# A nanobody against an Enterobacterales FMN-binding domain-containing protein

The target was an FMN-binding domain-containing protein from Enterobacterales, or possibly one domain of it: MKKSISALLATLVMAFSLSAHGTDVVHYKDGAYIGKAQGKAAEVEVTISIKDGKIANAEVLKHGDTEAMMLSATDQIVPELIEKQDINKVDAVTGATLSSQGVINAVKQALEQAKITP

The starting binder was a 124-residue nanobody: QVQLVESGGGLVQAGGSLRLSCAASGFILSSHVMAWFRRAPGKEREFVAAIVGRNGITYYTDSVKGRFTISRDHAKNTVSLQMNSLRPEDTAVYYCARGDGNVDLDRAEDYDYWGQGTRVTVSA

Computed backbone of the complex, before any changes:
Amino acid sequence: MKKSISALLATLVMAFSLSAHGTDVVHYKDGAYIGKAQGKAAEVEVTISIKDGKIANAEVLKHGDTEAMMLSATDQIVPELIEKQDINKVDAVTGATLSSQGVINAVKQALEQAKITP
Amino acid sequence: QVQLVESGGGLVQAGGSLRLSCAASGFILSSHVMAWFRRAPGKEREFVAAIVGRNGITYYTDSVKGRFTISRDHAKNTVSLQMNSLRPEDTAVYYCARGDGNVDLDRAEDYDYWGQGTRVTVSA
């Protein structure tokens, strides 16, 4: 059964890799995608860059917050999104403010447009 | 108004190099997808390379990887394509394009502004 593979000291011999552990993998089409959602004071607009089928970056294009609040939100959200590749795993930990929630919602909208339908 | 003006095309022998430039006006480069497409005689336009976002994530079609490099200069508001190790198959009119909104990088229809093109001819 299952698993993650770690190359560090893992002497796990589970046959590997199953990367095939019974989880559906979301596939994205390479490109740039705009997402929009209501933020604290105005609509938040983000762009998501997909490269090699994975989320490579997210950037806020427009917002109605102070630059400091938006930077604080994106400095937490963007690295976690790139590491986890799943926006739903981000919002439970870092989306505590209206600025953060606006960014997260806009990212979700953009990612829906990037998904490759099986 | 938005304008894209390409330059740097010409005649070169196989194995040679050319550097194309695209002067942009009317918008800030880092807010958009910037791309090069090319159209060979008798063919449809095909994607060559793109550069996206403030951190400049680059994309290339497989046939040019390792030979072509897309870059941009924010001070001059230009996008460049350095083309090395040119082959006769690279002969085409090269177009600079801007994408705004959702862009599947290799779909020409997703780009909203185009330059008039610069001709590159690679002789055997």

The site lay mostly on target strands, including G31 to I34, S49 to K51, A56, N57 and E59, with K29 and D30 from a loop and Q113 from a helix. The binder's CDR2 met the stretch from I50 to E59, while its CDR3 ran along K29 to I34 and reached Q113. Numbering is sequential along each chain and follows no antibody scheme. All structures and effects on binding were predicted, so they are plausible estimates and not measurements.

## The CDR3 flank and CDR2

The first mutant carried R107I in CDR3, and computed binding went down from the start. Binder R107 had no lasting contact with the target, yet with isoleucine there the complex could not be placed reliably. The contacts did not explain the loss.

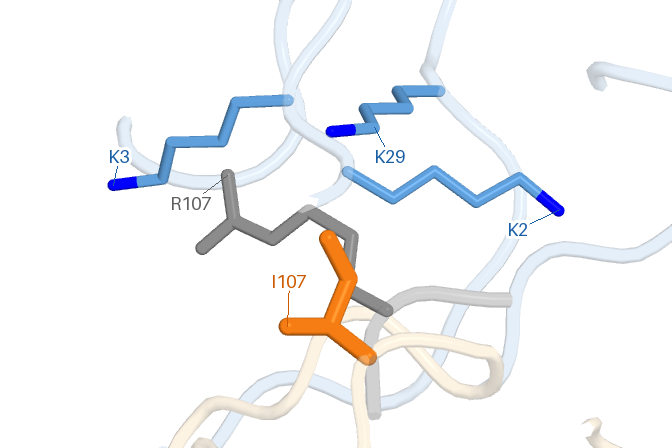
The R107I swap with target K2, K3 and K29, showing the old side chain in gray, the new one in orange and target residues in blue. Each close-up shows one of several predicted models, with close polar atoms joined by dashes; some don't hold up in repeat predictions, and the text doesn't count them.

The CDR2 swap I57Y also lowered computed binding, leaving the start as the running best. Binder I57 had rested against target A56 and N57, whereas the mutant had no dependable binding mode. A long aromatic side chain may have been too much for a spot that suited a compact, branched one.

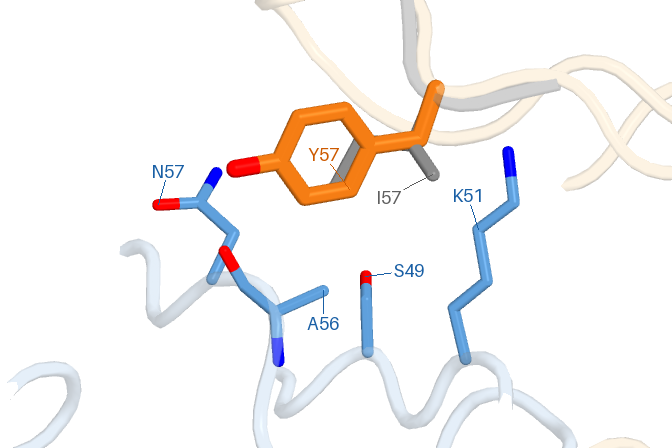
I57Y laid onto the earlier pose, with target S49, K51, A56 and N57.

## CDR3 beside target Y33 and I34

With N102Q, computed binding went down. Binder N102 had leaned on target Y33 and hydrogen-bonded to Q113 and the backbone of I34, but the mutant's placement was uncertain. Glutamine carries the same amide one carbon farther out, which may have overshot those partners.

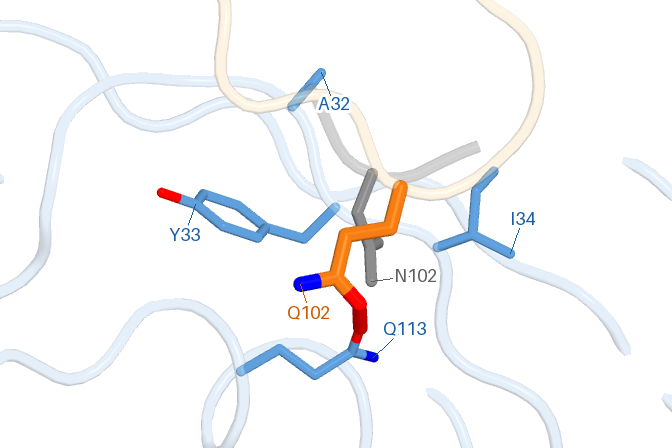
N102Q beside target A32, Y33, I34 and Q113.

N102S, at the same position, raised computed binding and became the running best. Serine kept the contact with target Y33 and the hydrogen bonds to Q113 and the I34 backbone. Since the partners were unchanged, the gain probably came from fit: the short hydroxyl side chain did better than asparagine, which did better than the longer glutamine.

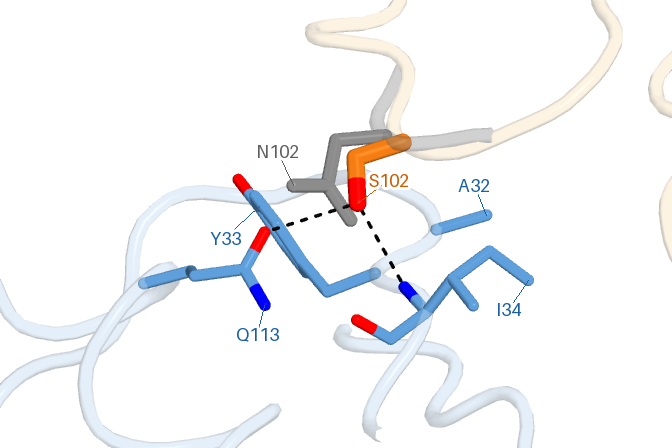
N102S with target A32, Y33, I34 and Q113.

Next door, G101S sent computed binding down sharply from that running best. Binder G101 had only grazed target A32 and I34, and the serine mutant found no convincing pose. Glycine may have allowed a close approach, or a backbone bend that other residues adopt poorly.

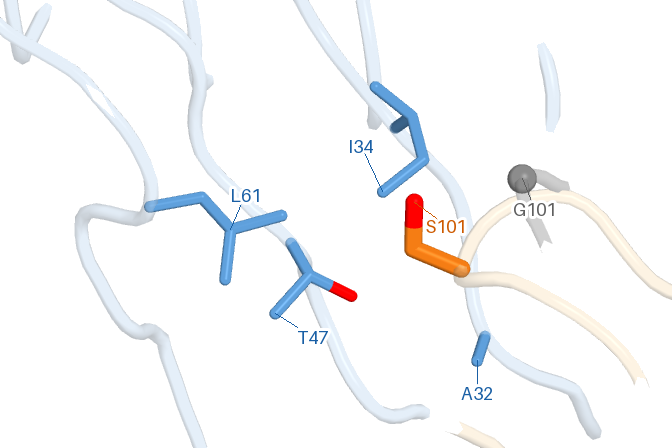
G101S superimposed on the earlier pose, near target A32, I34, T47 and L61.

## The loops over the target's strands

Computed binding fell steeply with Y59L in CDR2. Binder Y59 had lain against target I50 and K51 while hydrogen-bonding to the I50 backbone, and the mutant could not be positioned with confidence. Leucine is hydrophobic but lacks both the flat ring and the hydroxyl, and either loss could have mattered.

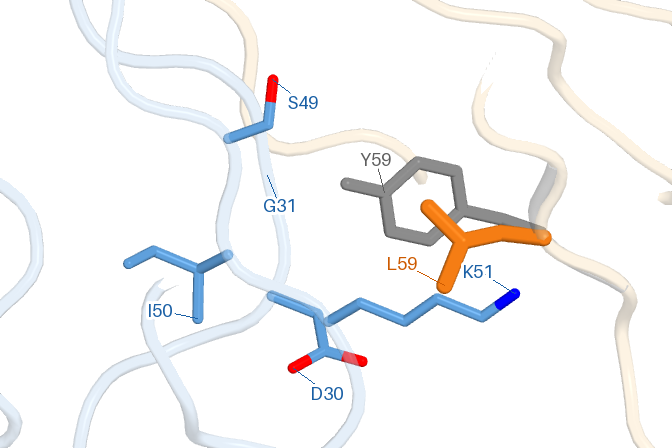
Y59L laid onto the earlier pose, with target D30, G31, S49, I50 and K51.

Back in CDR3, G101A drove computed binding far down. The glycine's light contact with target A32 and I34 gave way to an unsettled complex. Because alanine shared serine's fate, the trouble probably came from having any side chain here, whatever its polarity.

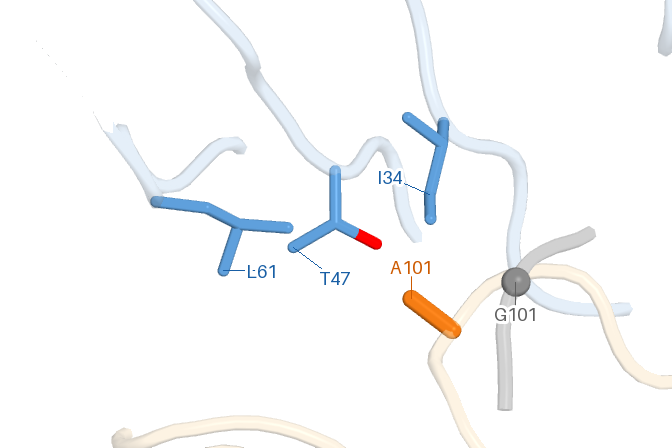
G101A near target I34, T47 and L61.

The CDR1 swap V33A brought computed binding up, and it joined N102S in the running best. Binder V33 had just brushed target A32, and alanine made no persistent contact at all. No new contact at this position explained the gain, though a smaller residue may have let neighboring loops settle better.

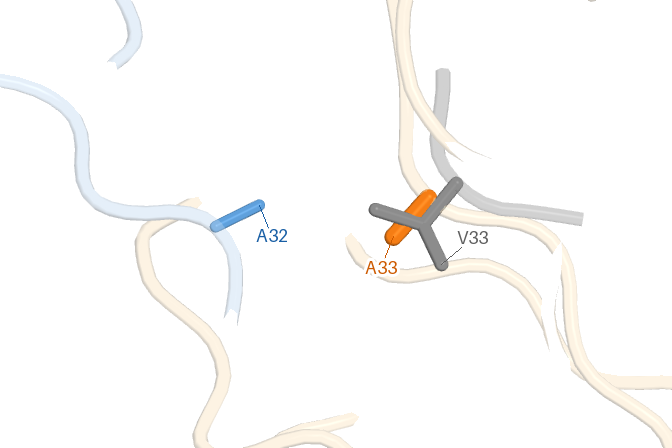
The binder's V33A swap beside target A32.

## Around target K29 to I34

D104W in CDR3 produced a large drop in computed binding. In the running best, binder D104 sat against target K29 and hydrogen-bonded to Y33, while the tryptophan mutant had no trustworthy placement. A small carboxylate suits a neighboring lysine and tyrosine hydroxyl, and a bulky neutral ring probably could not stand in for it.

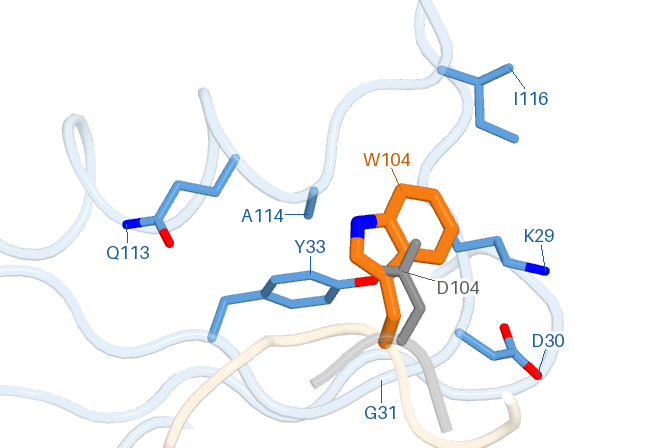
D104W overlaid on the earlier pose, with target residues including K29, Y33 and Q113.

When D100L was tried, computed binding went down. Binder D100 had made only glancing contact with target I34, and leucine held no steady contact. Elsewhere, the mutant lost a backbone hydrogen bond that the running best had between binder L105 and target D30. This suggested that the aspartate helped shape CDR3.

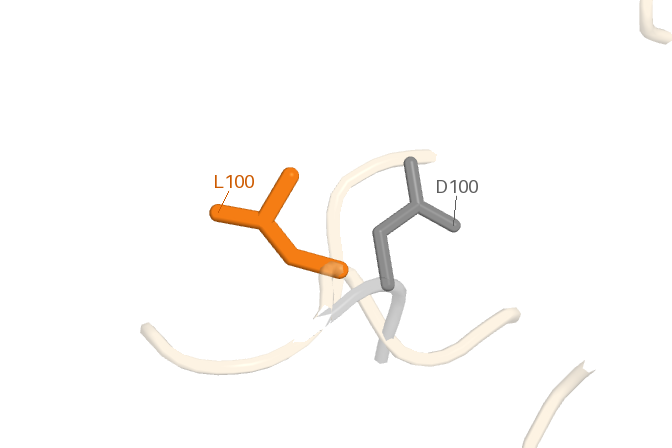
D100L, with no target residue near enough to be drawn.

V52L in CDR2 likewise reduced computed binding. Valine had skimmed target A32 and S49, whereas leucine pressed against G31 and A32, but the backbone bond from binder L105 to target D30 was again lost. The extra bulk may have gained local contact at the price of nudging CDR3 out of line.

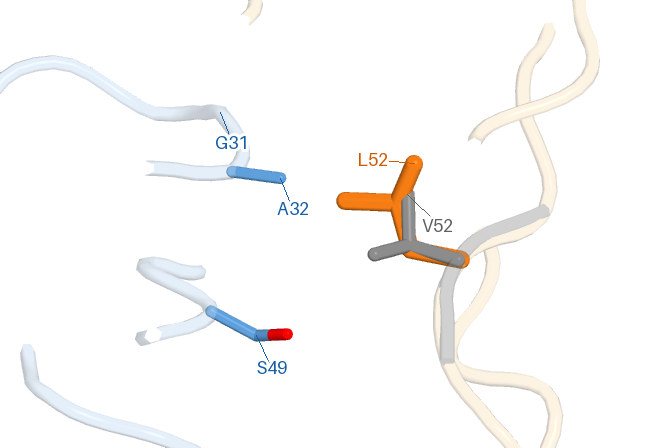
V52L beside target G31, A32 and S49.

The mutant with L105N showed far lower computed binding. Binder L105 had covered target D30 and G31 in addition to bonding with the D30 backbone, and asparagine left the complex poorly defined. Asparagine could offer the same backbone bond, so the loss of nonpolar surface was the likelier cause.

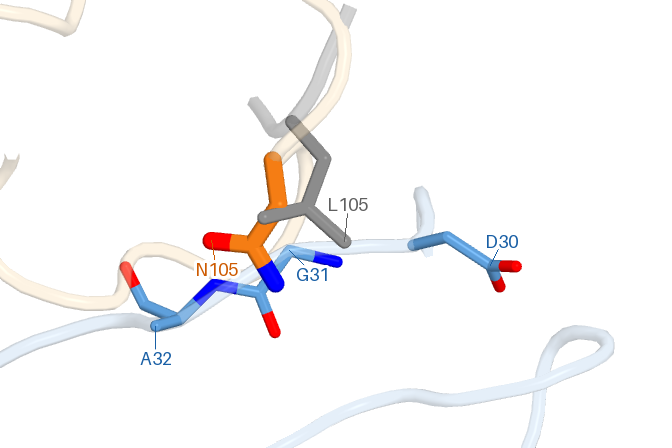
L105N laid onto the earlier pose, with target D30, G31 and A32.

With L105I, computed binding went up, and the swap was carried forward alongside N102S and V33A. Isoleucine retained the backbone bond to target D30 and the packing against D30 and G31. The contacts alone did not separate the isomers, but isoleucine's branch near the backbone may have favored the extended shape needed to pair with a strand.

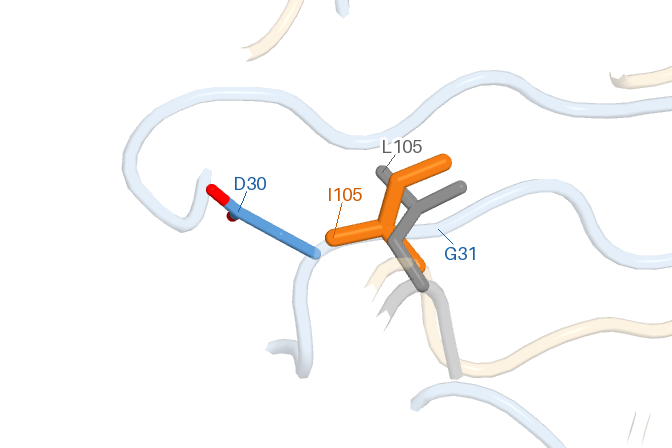
L105I against target D30 and G31.

D104P took computed binding far below this running best. Binder D104 here formed a salt bridge with target K29 and a hydrogen bond with Y33; proline touched both residues but made neither bond. Together with the tryptophan result, this pointed to a need for the carboxylate, although proline's rigid backbone may also have contributed.

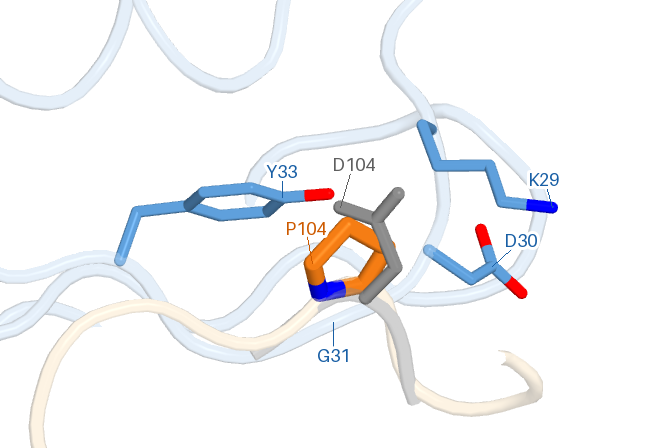
D104P with target K29, D30, G31 and Y33.

At the preceding position, V103P also cut computed binding heavily. Binder V103 had nestled against target A32 and paired with it backbone to backbone, and the mutant gave no reliable complex. Proline has no amide hydrogen and restricts the chain, so it probably disrupted that pairing.

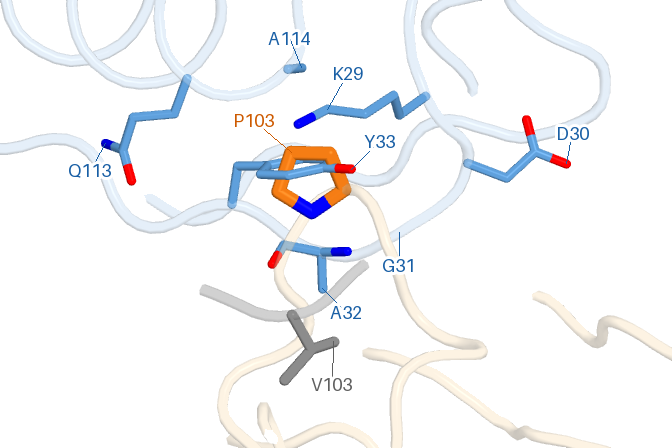
V103P superimposed on the earlier pose, with target residues including G31, A32 and Y33.

## CDR2 at target E59

R54H left computed binding about level, and the running best kept its arginine. Both residues lay against target E59 and made a backbone hydrogen bond to it. Histidine added a side-chain hydrogen bond without evident benefit, perhaps because that bond merely replaced one to water.

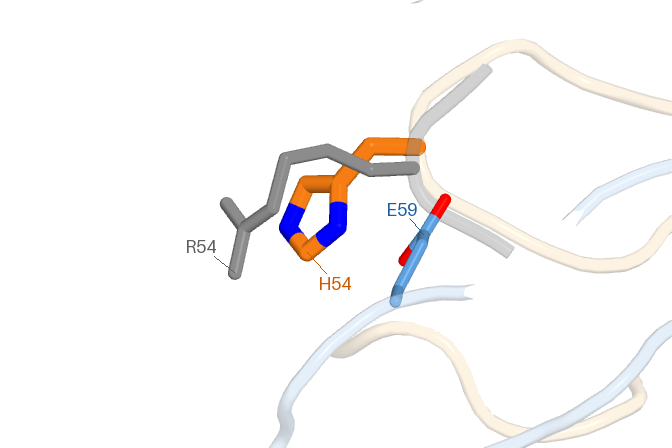
R54H beside target E59, with the old binder laid onto the new pose.

## The whole interface

The best design overall combined V33A, N102S and L105I: QVQLVESGGGLVQAGGSLRLSCAASGFILSSHAMAWFRRAPGKEREFVAAIVGRNGITYYTDSVKGRFTISRDHAKNTVSLQMNSLRPEDTAVYYCARGDGSVDIDRAEDYDYWGQGTRVTVSA

Its computed binding was far above that of the start, and its interface was predicted with moderate confidence.

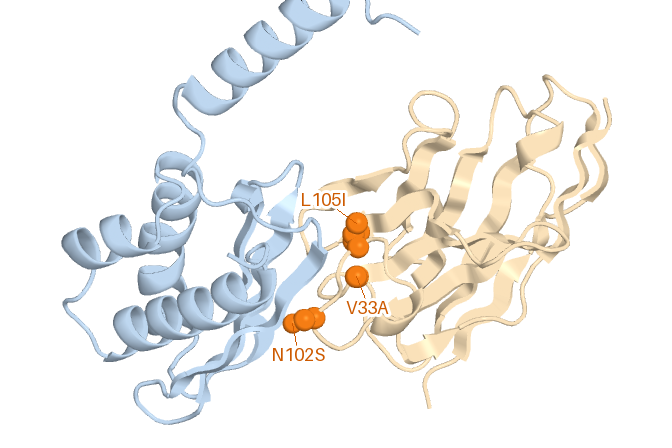
The final complex, with the target in pale blue, the binder in pale orange and side chains that differ from the start as orange spheres.

The predictions favored a CDR3 that paired with the target backbone at D30 and A32, through binder positions 105 and 103. Within that loop they preferred glycine at 101, a small hydroxyl at 102 facing target I34 and Q113, valine over proline at 103, aspartate at 104 for target K29 and Y33, and a branched hydrophobe at 105, with isoleucine the best tried. In CDR2 they favored tyrosine at 59 against target I50 and K51, and compact aliphatic residues at 52 and 57, while 54 accepted arginine or histidine. Binder N55 and T58 hydrogen-bonded to target N57 and K51 respectively but were never varied. In CDR1, alanine was preferred to valine at 33.

The predictions argued against added bulk at binder positions 52, 57, 101 and 102, proline at 103 or 104, tryptophan at 104, leucine at 59 and a polar amide at 105. They also disfavored hydrophobic replacements for binder D100 and R107, even though those residues made little or no contact with the target.